User: The target is a predicted acetyltransferase from Rubritalea.

Target sequence: MNKSSITETSDSCPLLHQRLQSYEAEFSPLTGKQPGPDGKYMLDVDLTLTENHLYLLEDTPIGFCIKGETDGHHDILEFYIQPELRSNGRGEQLAHEIFSRHKGPWQVRQIEGAHKARNFWRRAIHNYTGGLYSEEQLHDPYWGPVTRQRFTSL

Starting nanobody, numbered sequentially: QVQLQESGGGLVQAGGSLRLSCAASRSLSSTWPLNWYRQPPGMQRELVATIKRGGITDYADSVKGRFTISRDRARNTVYLQMNSLKPEDTGVYYCNAAYLGRFLYNIQDYWGQGTQVTVSS

Predicted starting complex, target first:
Amino acid sequence: MNKSSITETSDSCPLLHQRLQSYEAEFSPLTGKQPGPDGKYMLDVDLTLTENHLYLLEDTPIGFCIKGETDGHHDILEFYIQPELRSNGRGEQLAHEIFSRHKGPWQVRQIEGAHKARNFWRRAIHNYTGGLYSEEQLHDPYWGPVTRQRFTSL
Amino acid sequence: QVQLQESGGGLVQAGGSLRLSCAASRSLSSTWPLNWYRQPPGMQRELVATIKRGGITDYADSVKGRFTISRDRARNTVYLQMNSLKPEDTGVYYCNAAYLGRFLYNIQDYWGQGTQVTVSS
């Protein structure tokens, strides 16, 4: 059985940056980003201002979570598992580790059409809290209809 | 965590102009959609202007033709140029960074502290 770990990292961790570059490349058709002369993409997030976590499988970076805060609640800024390894509960394992490392009030939000995301977060939060969470339908002036889950990580 | 700081608010006569600035952390300003909201006295925040990836802008009907949002990526700053100001433009103006996670499409946003704009008749 392959060993996995989730590790909080510094903003300069080479393995985190390696994984982020693959992430930027994967989504570059959507974002329109182009690599610079050195072949590297600009990152969207200032990693000095976030809590950064790297998901390792046998010391290989296969995913990450960049955690931020919104409205006094912990919130997910970036969340990623590489495509070939998006099975066997790895996403939920990453989510639960981040929830457990960051106690207190949490929220996660999804836009109206993000059905897979909403199903994933509902399951992850339900399993983590034993069903002790709330869910609201909101109207956001920029995003339109939004589903928000809130819970407290104990 | 992203930090946003607004400046440039103040008292201005109707018909006048102001330019609001929002300074963002260095990594944020290049690709995130950035928004200006305002909160009139006793009312809810309302979206005023948006600048999206690729420089596409959008405006509330009440400010179209009078307000212009722009971005200076080198300075990590977003501006709101407000012309032909009216008393109904009075309120606290907030900068907001809005982001949609690419993998799971979860919403993330951050708010500045706000800057007061008062338009006297």

Model: The structures and binding effects described here, however plausible, are predictions rather than measurements.

User: How do the binder mutations p.Leu100Pro, p.Phe103Val and p.Leu104Phe together affect recognition of the target?

Model: Predicted recognition suffers greatly. In the starting CDR3, Leu100 rests against target Ile111 and Trp143, Phe103 against target Phe79, Tyr80 and Arg86, and Leu104 against target Phe79, Ala117, Phe120 and Trp121. The variant cannot be placed reliably. Disrupted hydrophobic packing is plausible, but no single mutation can be blamed. The starting design remains the reference.

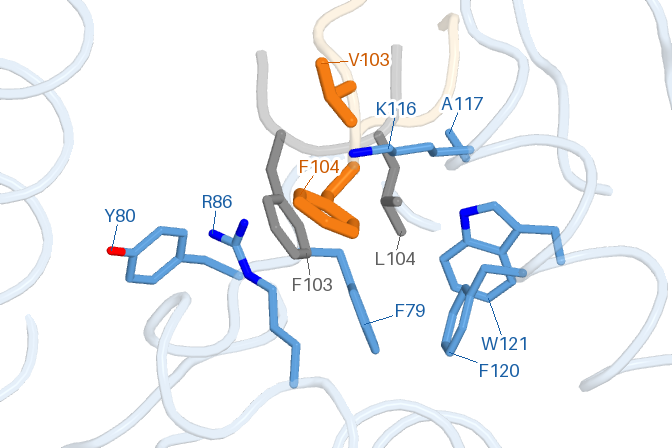
Binder p.Leu104Phe and p.Phe103Val near target Phe79, Tyr80 and Trp121, with old side chains gray, new ones orange and target residues blue. These views use one predicted model apiece and draw its polar contacts as dashes; only those that persist from model to model count as bonds in the text.

User: Does p.Leu100Val alone bind better or worse than the reference?

Model: Worse; predicted binding drops, so Leu100 stays. No dependable complex emerges. Valine is still hydrophobic but shorter, and may not reach target Ile111 and Trp143 as leucine does.

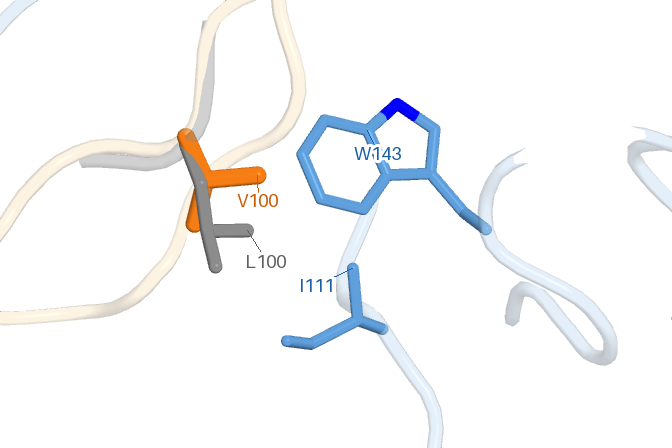
Binder p.Leu100Val beside target Ile111 and Trp143.

User: Is combining p.Ile107Tyr, p.Gln108Asp and p.Asp109Lys likely to hurt the interaction?

Model: Yes, it is expected to hurt badly, and the reference stands. In its CDR3, Ile107 contacts target Ile111, Trp143 and Val146, Gln108 lies against target Asp75, and Asp109 forms a salt bridge with target Arg109. The variant's placement is uncertain. Tyrosine may crowd its site, while both new charges could face repulsion, but this step cannot separate those effects.

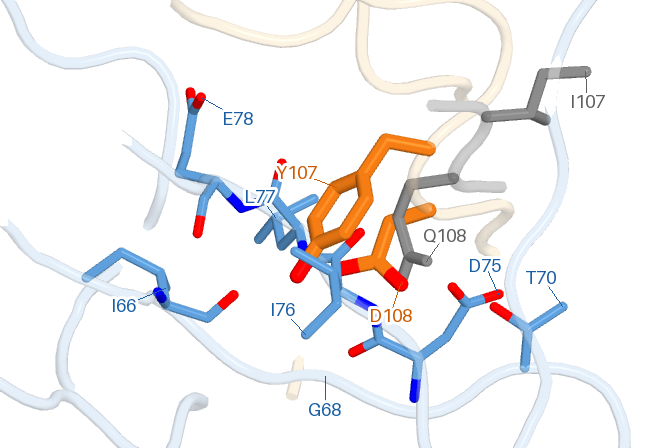
Binder p.Ile107Tyr and p.Gln108Asp overlaid on the earlier pose, near target Thr70, Asp75 and Leu77.

User: Does p.Gln108Ser make this a weaker binder?

Model: No, a much stronger one by prediction, and it becomes the reference. Binder Gln108 hydrogen-bonds to target Thr70 and lies against Asp75 and Leu77. Serine keeps the Leu77 contact and hydrogen-bonds to Asp75 instead. A small hydroxyl side chain seems to fit better beside that carboxylate, even though binder Ile107 loses a hydrogen bond to target Arg109.

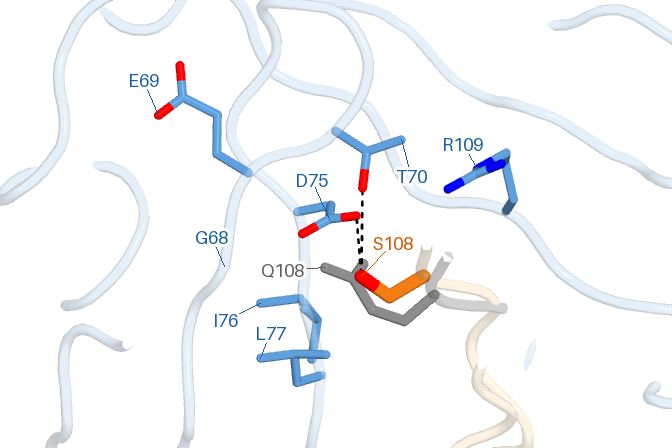
Binder p.Gln108Ser among target Thr70, Asp75 and Leu77.

User: Is binding impaired by p.Arg102Lys, p.Tyr105Arg and p.Asp109Glu together?

Model: Not at all; modelled binding is enhanced, and all three CDR3 mutations enter the reference. Lys102 retains arginine's salt bridges to target Glu24, Asp44 and Glu78, adding a backbone hydrogen bond to Glu78. Arg105 touches target Ile111 as tyrosine does, and Glu109 keeps the bridge to target Arg109. Binder Phe103 also trades target Phe79 for Tyr23 and Phe27. The gain cannot be assigned to any one mutation.

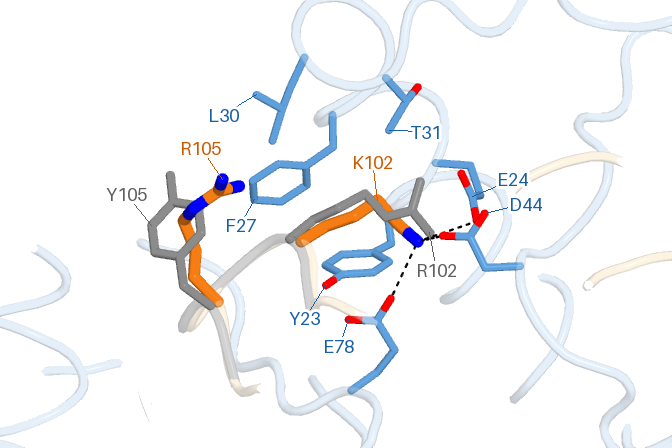
Binder p.Arg102Lys and p.Tyr105Arg, with target Glu24, Asp44 and Glu78.

User: What does p.Ser108Glu do to recognition?

Model: Recognition is predicted to suffer severely, so Ser108 stays. Serine hydrogen-bonds to target Asp75, whereas the glutamate variant has no trustworthy binding arrangement. A longer, negative side chain probably crowds this spot and repels that aspartate.

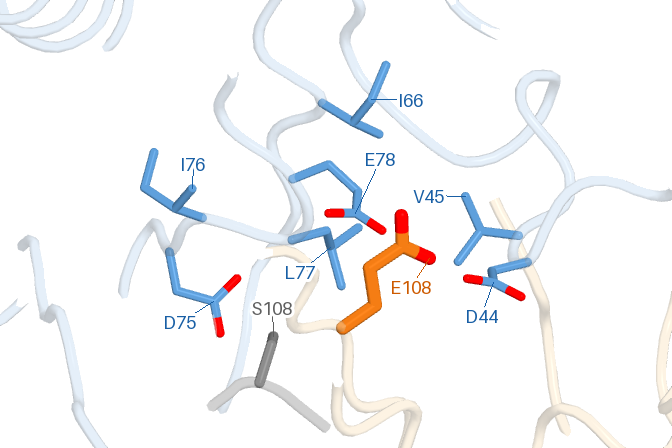
Binder p.Ser108Glu overlaid on the earlier pose, near target Asp75, Leu77 and Glu78.

User: I'm deciding whether to order p.Glu109Leu. Does it bind better or worse?

Model: Worse; computed binding drops, and the reference keeps Glu109. Glutamate forms a salt bridge with target Arg109 and a backbone hydrogen bond with Thr70, while leucine only grazes both. Contacts elsewhere are gained and lost, but losing the charge pair likely outweighs any relief from sitting near target Asp71 and Asp140.

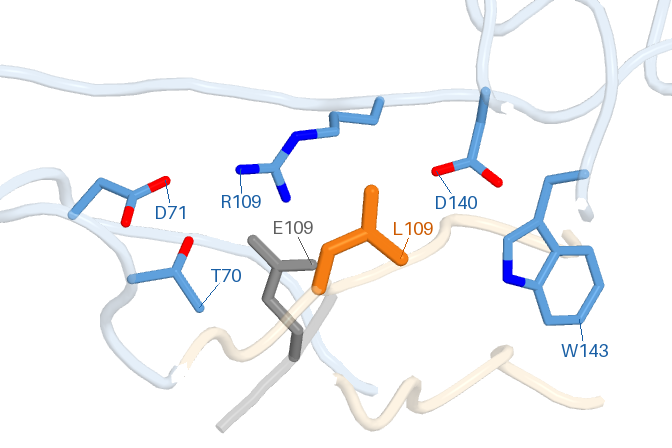
Binder p.Glu109Leu near target Thr70, Arg109 and Asp140.

User: Is p.Phe103Trp likely to hurt the interaction?

Model: No, the predicted interaction stays about the same, and Phe103 is retained. Both rings contact target Tyr23, Phe27, Tyr80 and Arg86. Tryptophan also reaches target Phe79 and Ile81, so there appears to be room for a larger ring, without a clear reward.

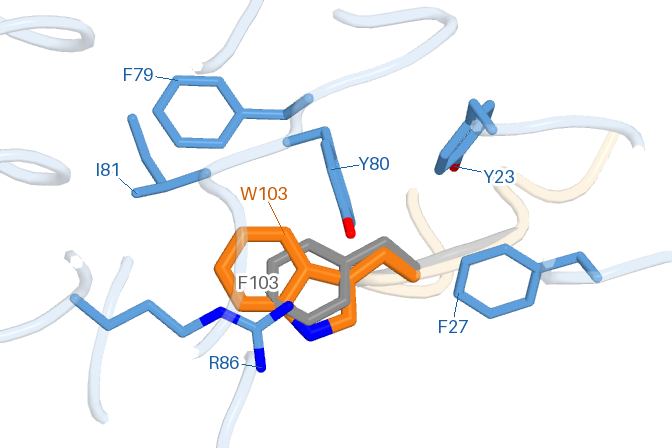
Binder p.Phe103Trp among target Tyr23, Phe79, Tyr80 and Ile81.

User: Does p.Phe103Tyr weaken the binder?

Model: No, modelled binding is essentially unchanged, and the reference stands. Tyrosine preserves phenylalanine's contacts and adds a hydrogen bond to target Arg86. That bond may only repay the cost of taking the hydroxyl out of water.

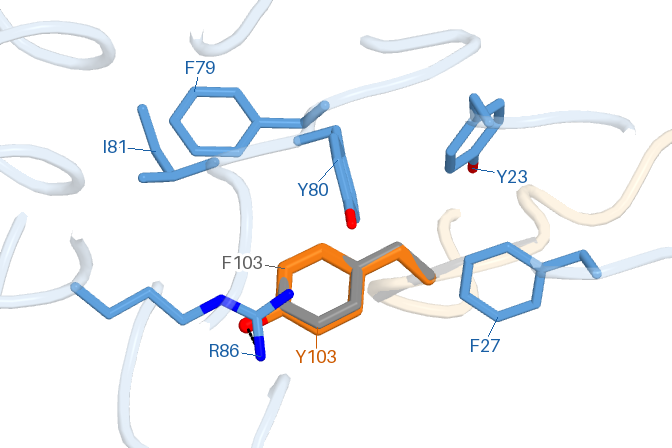
Binder p.Phe103Tyr beside target Tyr23, Phe27 and Arg86.

User: Is binding impaired by p.Ile107Ser?

Model: Yes, heavily impaired in the prediction, so Ile107 stays. Isoleucine nestles against target Arg109, Ile111, Trp143 and Val146, pairing its backbone with that of Arg109. The serine variant cannot be positioned with confidence. A small polar side chain probably leaves this largely hydrophobic patch unfilled.

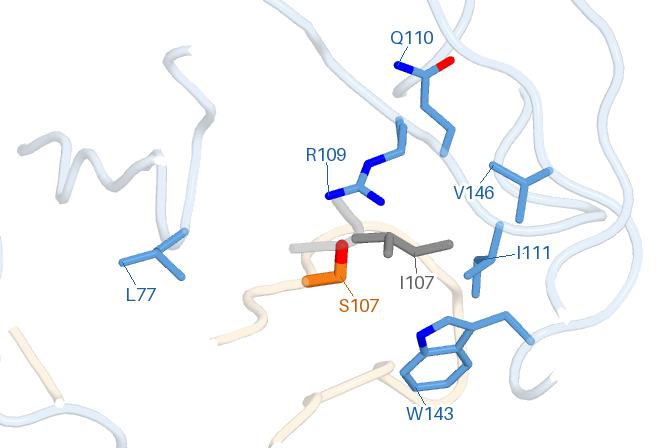
Binder p.Ile107Ser overlaid on the earlier pose, near target Arg109, Ile111, Trp143 and Val146.

User: How does p.Thr50Leu, in CDR2, affect recognition?

Model: Predicted recognition suffers, and the reference keeps Thr50. Both threonine and leucine lie against target Tyr142, so the contacts do not explain the decline.

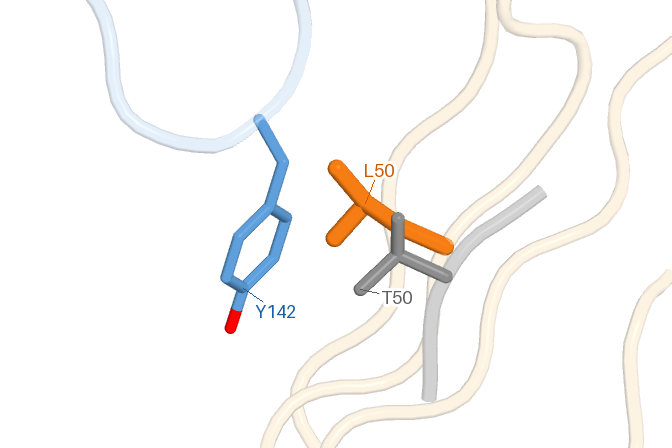
Binder p.Thr50Leu beside target Tyr142.

User: Would p.Thr31Ser, in CDR1, bind better or worse than the reference?

Model: Better; computed binding improves, making this the new reference. Binder Thr31 only brushes target Lys33, Leu43 and Asp44, whereas serine settles against Asp44 and hydrogen-bonds to it. Binder Ser29 also gains a hydrogen bond to that aspartate, and binder Arg26 gains a salt bridge to target Asp46. Removing the methyl group may let the loop sit closer to this acidic stretch.

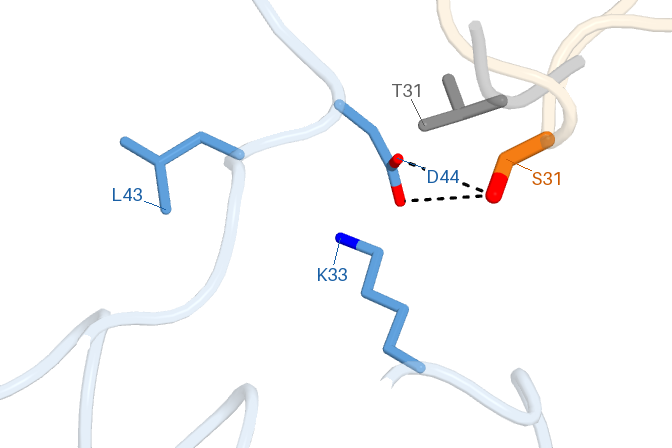
Binder p.Thr31Ser near target Lys33, Leu43 and Asp44.

User: Is the reversal p.Glu109Asp likely to hurt?

Model: No, the interaction is expected to stay about the same, and Glu109 remains. Either acid keeps the salt bridge to target Arg109 and the backbone hydrogen bond to Thr70. Binder Tyr99 and Asn106 lose hydrogen bonds without evident cost. Charge seems to matter more than length here.

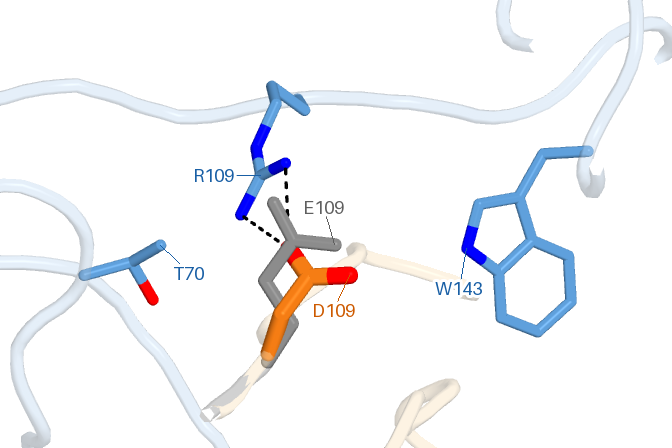
Binder p.Glu109Asp near target Thr70, Arg109 and Trp143.

User: Do p.Ser29Glu, p.Phe103Trp and p.Leu104Arg together make a weaker binder?

Model: Yes, far weaker by prediction, and none is carried forward. No reliable complex is available to inspect. Glutamate would replace Ser29's hydrogen bond to target Asp44 with a like charge, and arginine would bring charge into Leu104's hydrophobic site by target Phe79, Phe120 and Trp121. Because tryptophan alone is tolerated in an earlier step, the other two are likelier causes, though neither is isolated.

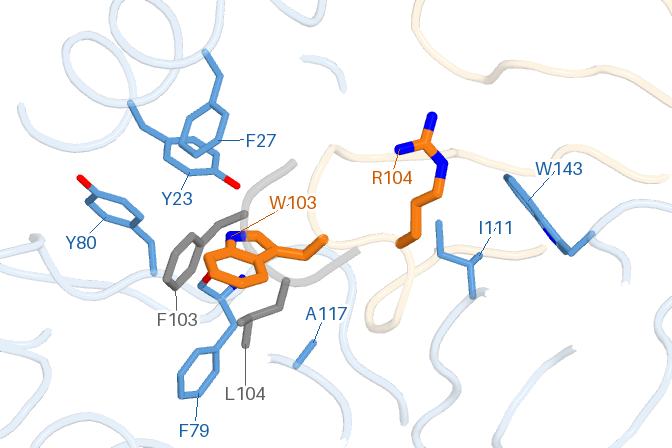
Binder p.Phe103Trp and p.Leu104Arg overlaid on the earlier pose, near target Tyr23, Phe79 and Ala117.

User: Is binding impaired by going back with p.Ser108Gln?

Model: Yes, predicted binding is greatly impaired, so Ser108 stays. Glutamine exchanges the hydrogen bond to target Asp75 for bonds to Thr70 and the Glu69 backbone. Binder Ile107 loses its backbone pairing with target Arg109, although another hydrogen bond forms between them, and binder Trp32 loses contact with target Leu77. The longer side chain may push its neighbours out of position.

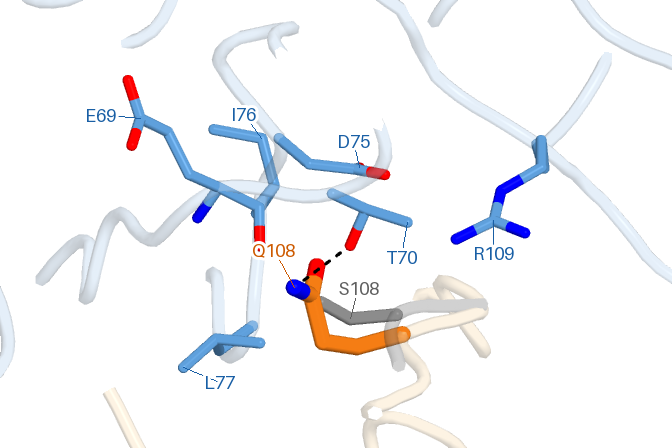
Binder p.Ser108Gln among target Glu69, Thr70, Asp75 and Leu77.

User: What is the effect of p.Ser31Asn on recognition?

Model: Modelled recognition looks essentially the same, and the reference keeps Ser31. Both residues touch and hydrogen-bond to target Asp44. Since asparagine is larger than serine, threonine's disadvantage may come from branching near the backbone rather than size.

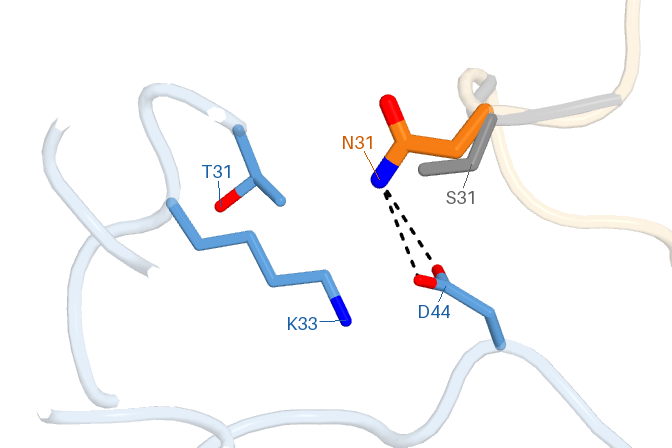
Binder p.Ser31Asn near target Thr31, Lys33 and Asp44.

User: Which design is best overall?

Model: The one carrying p.Thr31Ser, p.Arg102Lys, p.Tyr105Arg, p.Gln108Ser and p.Asp109Glu. It is predicted to bind far better than the start, with a confidently modelled interface.

Its sequence: QVQLQESGGGLVQAGGSLRLSCAASRSLSSSWPLNWYRQPPGMQRELVATIKRGGITDYADSVKGRFTISRDRARNTVYLQMNSLKPEDTGVYYCNAAYLGKFLRNISEYWGQGTQVTVSS

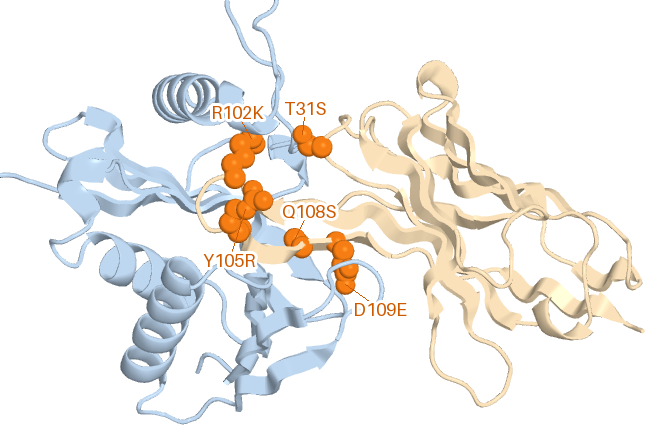
The whole final complex, with the target pale blue, the binder pale orange and side chains that differ from the start as orange spheres.

User: What does this target want from a binder?

Model: The predictions favor a hydrophobic CDR3 core: Leu100 and Ile107 against target Ile111 and Trp143, and an aromatic residue at 103, where phenylalanine, tyrosine and tryptophan fare alike. Binder Leu104 sits among target aromatic rings, though it is never changed alone. Binder Tyr37, Leu47 and Thr50 cover the target's Pro141 and Tyr142.

Around that core, they favor matched polar groups: serine at binder 108 for target Asp75, serine or asparagine at binder 31 for target Asp44, and either acid at binder 109 for target Arg109. Lysine or arginine at binder 102 pairs with target Glu24, Asp44 and Glu78.

In the binder, they argue against glutamine or glutamate at 108, shortening Leu100 to valine or Ile107 to serine, and leucine at 50 or 109. Extra contacts alone do not ensure better predicted binding; side chains need to suit the local shape and charge.